Substitutions in a minibinder against a bacterial four helix bundle protein

The binder covers a surface of a bacterial four helix bundle protein that includes the start of the first helix, a loop between helices and one face of the last helix. The binder has 70 residues, and its second helix makes most of the contacts. All structures and binding outcomes here come from computation, not measurement.

Target sequence: MNNLVLNSKYPLEERTAKFGEDIIRFCSGLSLNTITQPVVNQLIRSGTGIGANYMEANGGSSRKDFQNKIYICKKETQETKHWLRMMKVCFPERLDTIEKLWAEAQELTLIFSKIVSTLKNGKELVKTSN

Starting binder, the first working design: LEELLKKVIEDVVEANGGKFTPRQIRNLRDVAWALFRYLRRFPDDDDEGGEPSEESDERQLRAIAEFLMQ

Modelled complex:
């Protein structure tokens, strides 16, 4: 019987991967120019980097390495929100999709922020029982 | 284990007056699973002895969920 460690079907691994896929799918449909291309490139890098860094955190060899990688995940979610704000200027006709992506980036920010804060207080988590 | 997490989350949400949206509940589940996996990978050597069991998993998941409600 498998324990909680299930392959690619874990919620957060799958959720961050799906977000990166949604970013790629969205950007693939855009007509770019010399001004918008750098912004789209940054959005793709930061948006797909969230899941990449989370996968690295799960493959790390120490608690400290995990904590550092989760902090990087958080930073990437915040940067992704910034690039999505820039995307509203570049592609105002895509506002509905951009706002949905922004909302998910915000939820991921909250998730990683909670993990970071919990790990900062890590010993309390283990010691909550008598 | 999925059923156990669902049970634990339902209990903790009820204890807090059931004032969480479905989105918030999903986020809580995602955080709780991530922390549970982390703690399983890096157990505290002086406290985390013994074989995994549904009872020990429940205690750990409940502790995580209650901590997240703070």
């Amino acid at each position: 019987m498998n324990n909680l460690v299930l392959n690619s079907k874990y919620p957060l691994e799958e959720r961050t991967a799906k977000f990166g896929e949604d970013i790629i799918r969205f950007c693939s449909g855009l007509s770019l120019n010399t001004i918008t291309q750098p912004v789209v490139n940054q959005l793709i890098r930061s948006g797909t980097g969230i899941g990449a860094n989370y996968m690295e955190a799960n493959g790390g060899s120490s608690r400290k390495d995990f904590q550092n990688k989760i902090y990087i995940c958080k930073k990437e979610t915040q940067e992704t929100k910034h690039w999505l704000r820039m995307m509203k200027v570049c592609f105002p006709e895509r506002l509905d999709t951009i706002e949905k992506l922004w909302a998910e980036a915000q939820e991921l920010t909250l998730i990683f922020s909670k993990i970071v804060s919990t790990l900062k207080n890590g010993k309390e988590l283990v010691k909550t029982s008598n | 284990l999925e059923e156990l997490l669902k049970k634990v989350i339902e209990d903790v949400v009820e204890a807090n007056g059931g004032k969480f949206t479905p989105r918030q509940i999903r986020n809580l589940r995602d955080v709780a699973w991530a922390l549970f996996r982390y703690l399983r990978r890096f157990p505290d050597d002086d406290d985390e002895g013994g074989e995994p069991s549904e009872e020990s998993d429940e205690r750990q998941l409940r502790a995580i969920a209650e901590f997240l409600m703070q």

Substituted residues always belong to the binder, and the partners they touch to the target.

1. What follows from glutamate in place of Asp30, which salt-bridges target Arg15, with tyrosine, methionine and aspartate in place of noncontacting Leu1, Phe36 and Arg40? Prediction: The candidate comes out far behind. It cannot be placed reliably on the target, so contacts offer no explanation.

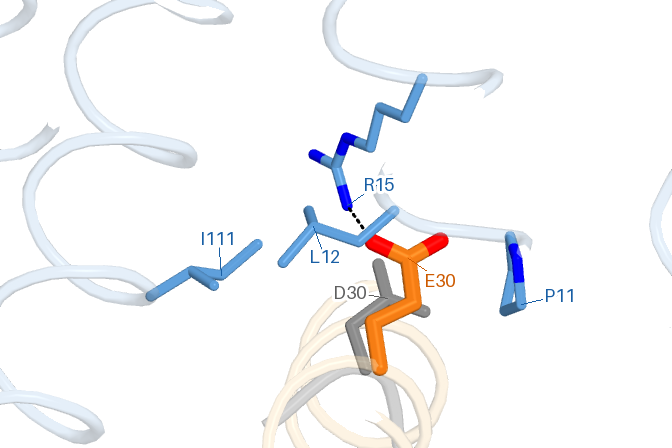
Glutamate (orange) in place of Asp30 (gray), with target Pro11, Leu12 and Arg15 (blue). These views use one predicted model apiece and draw its polar contacts as dashes; the text counts only contacts that most of the models share.

2. How does isoleucine fare in place of Val31, which rests against target Ile111, Lys114 and Ile115, with valine in place of Ile64, which touches Leu125? Prediction: Computed affinity increases, and this becomes the working design. Ile31 keeps the same partners, while Val64 has no steady one. The extra carbon may fill this largely nonpolar patch better.

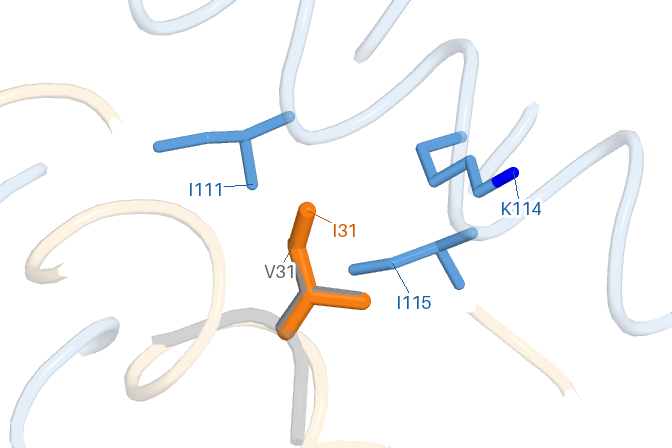
Isoleucine in place of Val31, with target Ile111, Lys114 and Ile115.

3. Binder Asn27 hydrogen-bonds to target Arg15 and Glu107, and binder Arg41 to the backbone of Ala57, Asn58 and Gly60. What happens with phenylalanine and histidine in their respective places, plus glutamine in place of noncontacting Asp46? Prediction: Modelled affinity decreases sharply. Phe27 lies against Leu110 and Ile111, and His41 loses contact. Losing both sets of hydrogen bonds probably outweighs the new packing.

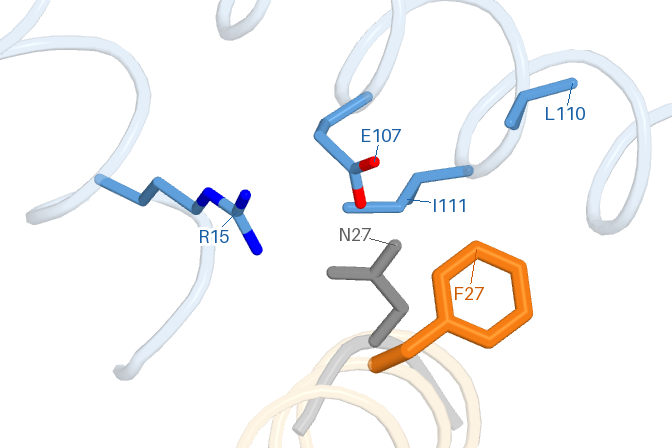
Phenylalanine in place of Asn27, with target Arg15, Glu107, Leu110 and Ile111.

4. What about phenylalanine in place of Leu35, which touches target Thr118 and Leu119, and valine in place of noncontacting Glu48? Prediction: This candidate falls far behind. Phe35 keeps both partners and adds Leu125, while binder Arg37 shifts its contacts. The ring may be too bulky, though the contacts do not show this.

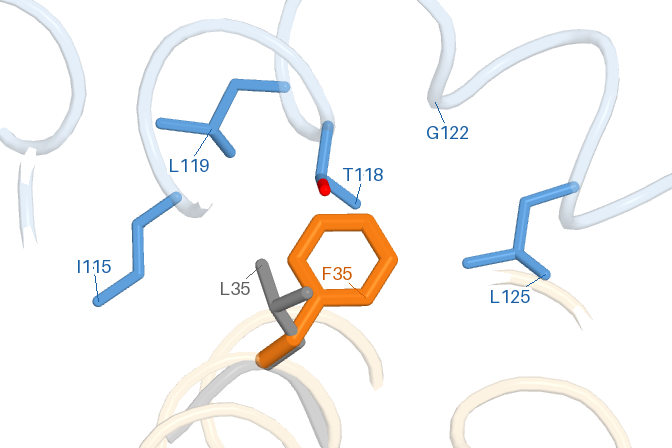
Phenylalanine in place of Leu35, with target Thr118, Leu119 and Leu125.

5. Binder Asp30 pairs with target Arg15, and binder Arg37 hydrogen-bonds to Tyr10. How do phenylalanine and methionine fare in their places, with glutamate in place of noncontacting Asp47? Prediction: The candidate comes out ahead and becomes the working design. Phe30 covers Pro11, Leu12 and Arg15, Met37 lies along Lys9 and Tyr10, and Glu47 grazes the target's tail. Burying this surface may be worth more than the polar bonds given up.

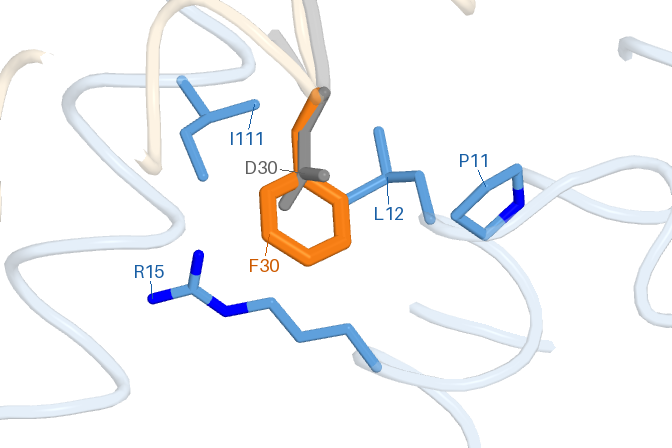
Phenylalanine in place of Asp30, with target Pro11, Leu12 and Arg15.

6. What comes of glutamine, phenylalanine and proline in place of noncontacting Glu2, Arg29 and Asp45, with isoleucine in place of Val64, which now touches target Leu125? Prediction: Expected affinity increases, and all four substitutions enter the working design. Gln2 hydrogen-bonds to the Ser8 backbone and Phe29 meets Pro11, while Pro45 and Ile64 only brush Arg63 and Leu125. Wider coverage near the target's first helix plausibly helps.

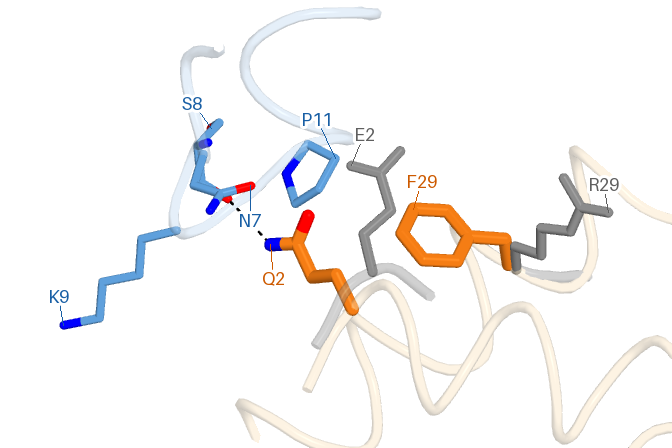
Glutamine and phenylalanine in place of Glu2 and Arg29, with target Ser8 and Pro11.

7. Binder Tyr38 touches target Arg63, Phe66 and Leu119 and hydrogen-bonds to target Gln67. What does leucine do in its place, with glutamine in place of binder Phe67, which touches Thr118? Prediction: The candidate comes out about level and is not kept. Leu38 retains the packing, and the new glutamine meets Leu125. The tyrosine's hydrogen bond seems dispensable.

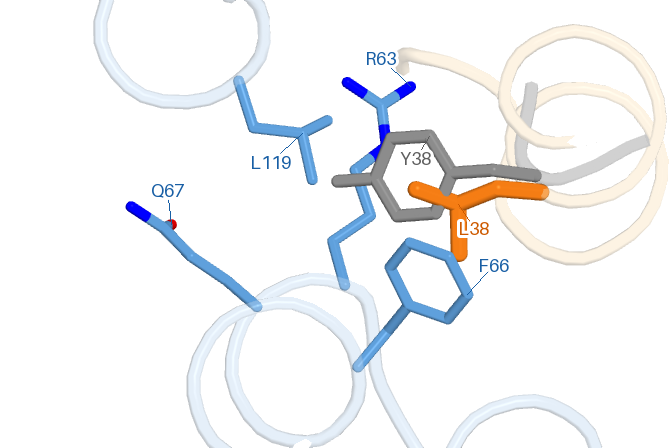
Leucine in place of Tyr38, with target Arg63, Phe66, Gln67 and Leu119.

8. What if valine stands in place of that same Tyr38, with glutamate in place of Gln2 (bonded to target Ser8), aspartate in place of Phe30 (on Pro11, Leu12 and Arg15) and glutamate in place of Pro45 (grazing Arg63)? Prediction: Computed affinity decreases. Val38 keeps only Phe66 and Leu119, Asp30 only pairs with Arg15, and the Ser8 bond disappears. Reduced packing is a likely cause.

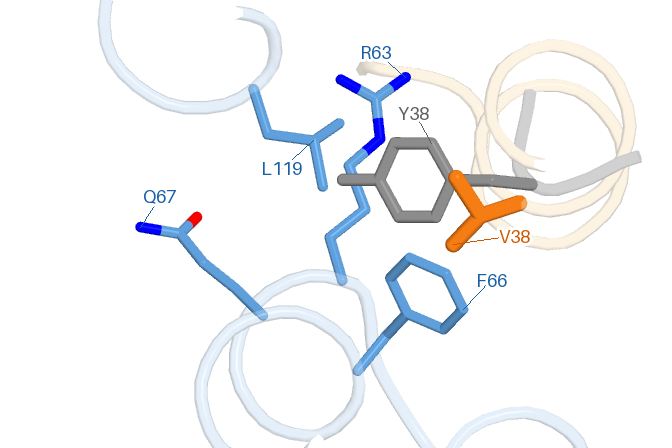
Valine in place of Tyr38, with target Arg63, Phe66 and Leu119.

9. How does serine fare in place of Leu35 (on target Thr118 and Leu119), with tyrosines in place of Leu39 (grazing Leu125 and Val126) and Phe42 (on Ser61 through Arg63), and aspartate in place of Glu47 (no steady partner)? Prediction: The candidate comes out behind. Ser35 hydrogen-bonds to Thr118 but loses Leu119, both tyrosines bond to target backbone, and binder Arg23 loses its salt bridge. Hydrogen bonds made in competition with water may not repay those losses.

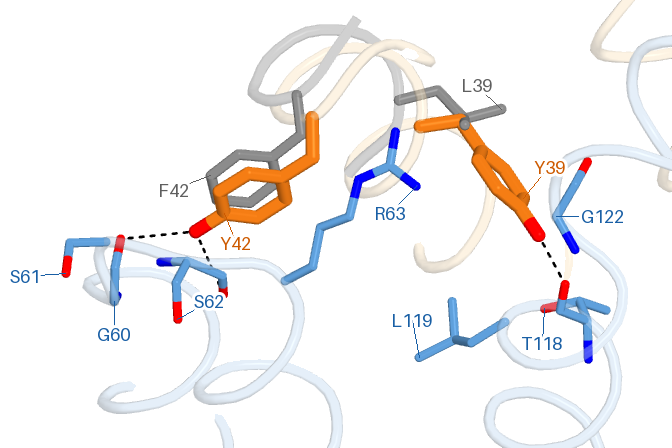
Tyrosines in place of Phe42 and Leu39, with target Gly60, Ser62, Thr118 and Gly122.

10. Binder Arg23 and Asn27 both bond to target Glu107. What follows from leucines in their places, glycine in place of Ala34 (grazing Tyr54 and Ile115) and lysine in place of Pro43 (backbone bonded to Arg63)? Prediction: Modelled affinity decreases greatly. The leucines still touch Glu107, but the polar bonds at positions 23, 27 and 43 vanish. Nonpolar groups probably suit that charge poorly, and glycine may loosen the helix.

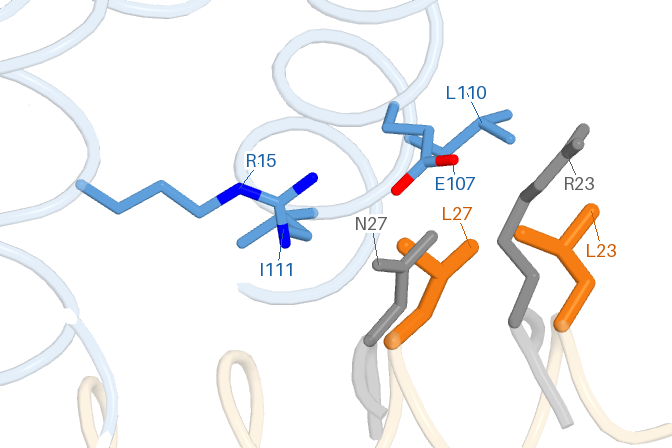
Leucines in place of Asn27 and Arg23, with target Arg15, Glu107 and Ile111.

11. What about lysine in place of Phe30 (on target Pro11, Leu12 and Arg15), glycine in place of Met37 (on Lys9 and Tyr10) and isoleucine in place of Leu68 (on Lys114 and Thr118)? Prediction: This one lands far behind. Lys30 sits beside Arg15, Gly37 loses contact, and Ile68 keeps only Lys114. Charge repulsion and lost packing probably both contribute.

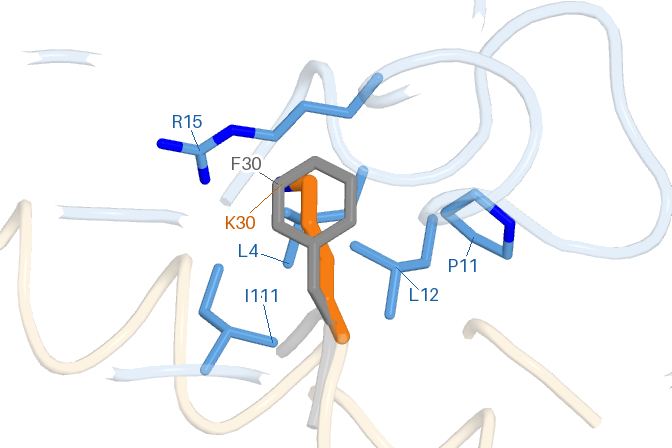
Lysine in place of Phe30, with target Pro11, Leu12 and Arg15.

12. Binder Trp33 and Met37 together cover target Lys9 through Pro11. How do valine and glutamate fare in their places, with isoleucine in place of Leu35 (on Thr118 and Leu119) and threonine in place of Arg41 (bonded to the backbone around Asn58)? Prediction: Expected affinity decreases steeply. Glu37 keeps its partners, but Val33 and Thr41 lose the hydrogen bonds to target backbone, and Ile35 misses Leu119. These side chains, branched near the backbone, may lack reach.

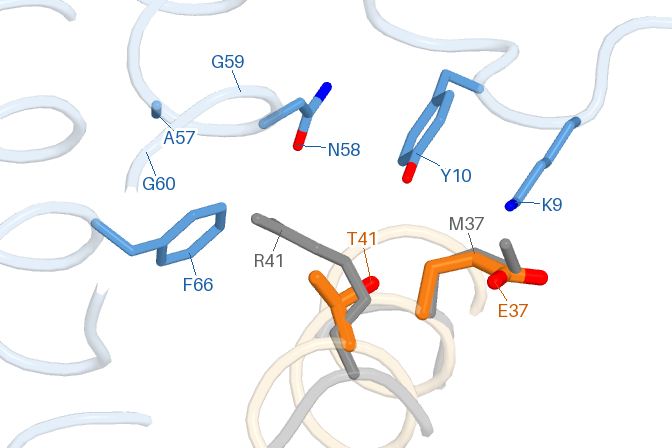
Threonine and glutamate in place of Arg41 and Met37, with target Lys9, Tyr10 and Asn58.

13. What happens with lysine in place of Ala34, which lightly touches target Tyr54 and Ile115, and glutamate in place of Asp44, which brushes Arg63? Prediction: The candidate comes out far behind, with no dependable bound arrangement. Lysine may not fit where alanine sits, but there are no contacts to confirm it.

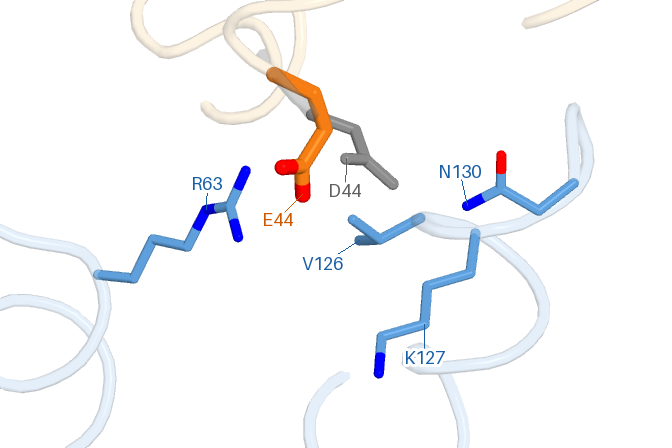
Glutamate in place of Asp44, overlaid on the working design's pose, with target Arg63 and Val126.

14. What comes of asparagine in place of Met37 (on target Lys9 and Tyr10), leucine in place of Arg41 (bonded around Asn58), glutamine in place of noncontacting Glu47 and tyrosine in place of Leu68 (on Lys114 and Thr118)? Prediction: Computed affinity decreases sharply. Asn37 bonds to the Lys9 backbone, Tyr68 loses Thr118, and Leu41 merely rests on Asn58. The missing arginine hydrogen bonds are a likely cost.

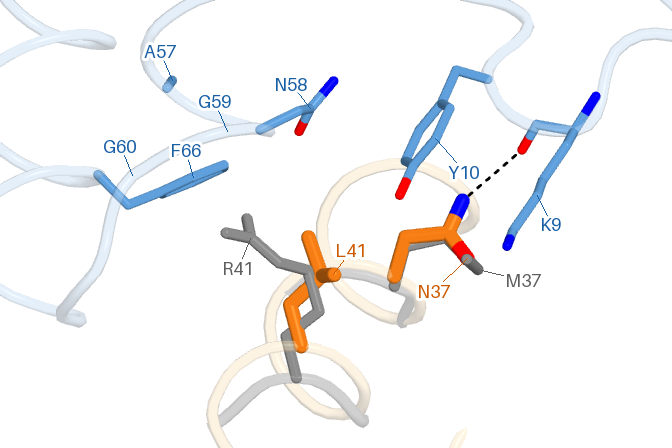
Leucine and asparagine in place of Arg41 and Met37, with target Lys9, Tyr10 and Asn58.

15. How does tyrosine fare in place of Phe30 (on target Pro11, Leu12 and Arg15), with glutamate in place of Pro43 (backbone bonded to Arg63) and lysine in place of noncontacting Glu47? Prediction: Modelled affinity is essentially unchanged, and the working design stays. Tyr30 adds Leu4 to the same partners, and Glu43 salt-bridges Arg63. Either ring appears to suit position 30.

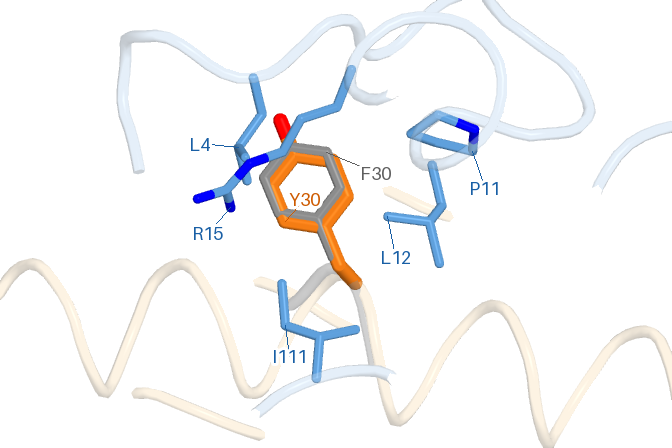
Tyrosine in place of Phe30, with target Leu4, Pro11, Leu12 and Arg15.

16. Binder Arg41 and Phe42 grip the target between Ala57 and Arg63. What about isoleucine and glutamate in their places, leucine in place of Ile31 (on Ile111, Lys114 and Ile115) and valine in place of Leu35 (on Thr118 and Leu119)? Prediction: The candidate falls far behind. Leu31 keeps its partners, Val35 loses Leu119, Ile41 shifts to Ser62, Arg63 and Phe66, and Glu42 retains only Ser62. The rearranged hold on the loop may be responsible.

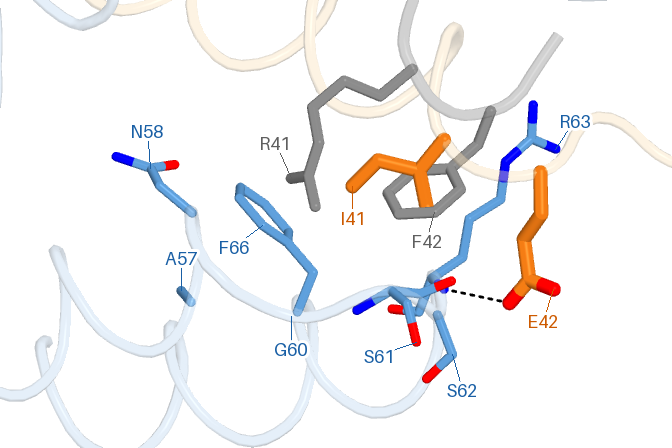
Isoleucine and glutamate in place of Arg41 and Phe42, with target Asn58, Ser62 and Arg63.

17. What follows from aspartate in place of Phe30 (on target Pro11, Leu12 and Arg15), with aspartate and lysine in place of noncontacting Ser53 and Arg59? Prediction: Expected affinity decreases. Asp30 salt-bridges Arg15 but leaves Pro11 and Leu12. The other substitutions make no steady contact, so losing the ring is the likeliest cause.

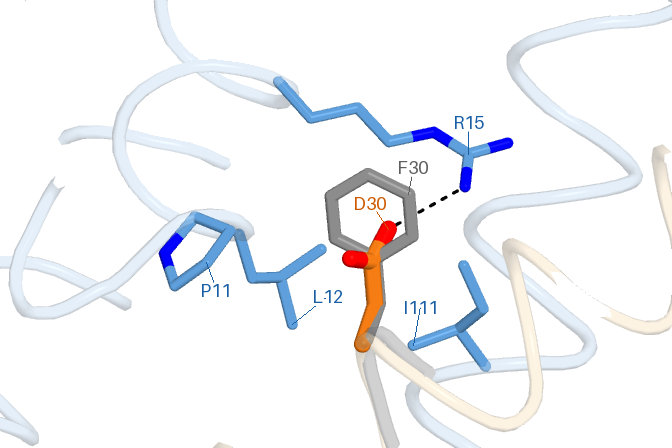
Aspartate in place of Phe30, with target Pro11, Leu12 and Arg15.

18. How do serine and arginine fare in place of Phe30 and Trp33, which both touch target Pro11, with isoleucine in place of Tyr38 (on Arg63, Phe66 and Leu119)? Prediction: This candidate comes out far behind. The binder shifts: Ser30 keeps only Leu12, Arg33 skims Pro11, and Ile38 keeps only Phe66. Removing three aromatic side chains together probably unseats the helix.

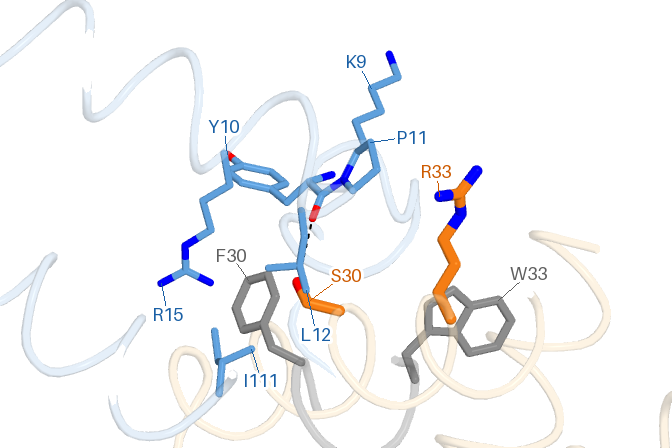
Serine and arginine in place of Phe30 and Trp33, with target Lys9, Pro11 and Leu12.

The best design is candidate 6, which builds on candidates 2 and 5 and comes out far ahead of the start in the prediction.

Final sequence: LQELLKKVIEDVVEANGGKFTPRQIRNLFFIAWALFMYLRRFPDPDEEGGEPSEESDERQLRAIAEFLMQ

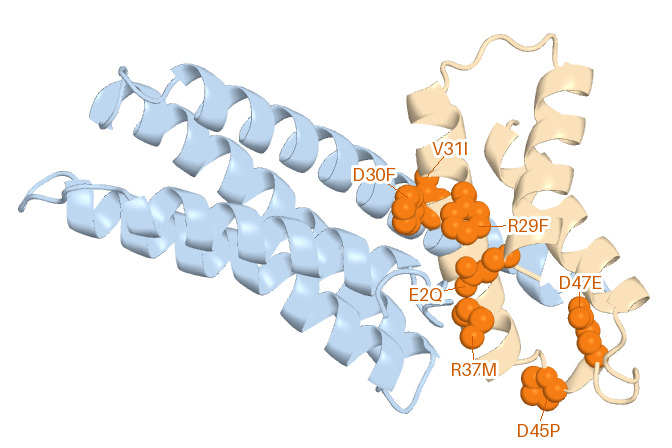
The final complex, with the target pale blue, the binder pale orange and side chains that differ from the start as orange spheres.

The predictions favor nonpolar packing along the binder's second helix: an aromatic ring at position 30 over target Pro11, Leu12 and Arg15, with binder Phe29, Trp33 and Met37 nearby. They also favor isoleucine at 31 and leucine at 35 against the target's last helix, and tyrosine or leucine at 38. Polar anchors flank this core, with binder Arg23 and Asn27 at target Glu107, and binder Arg41 on the target backbone around Asn58. Binder Phe42 covers the adjoining loop.

They disfavor charged or small residues at binder position 30, nonpolar replacements for the anchors, lysine or glycine at 34, and valine or isoleucine at 35 or 38. Every candidate combines substitutions, so each of these preferences is an inference.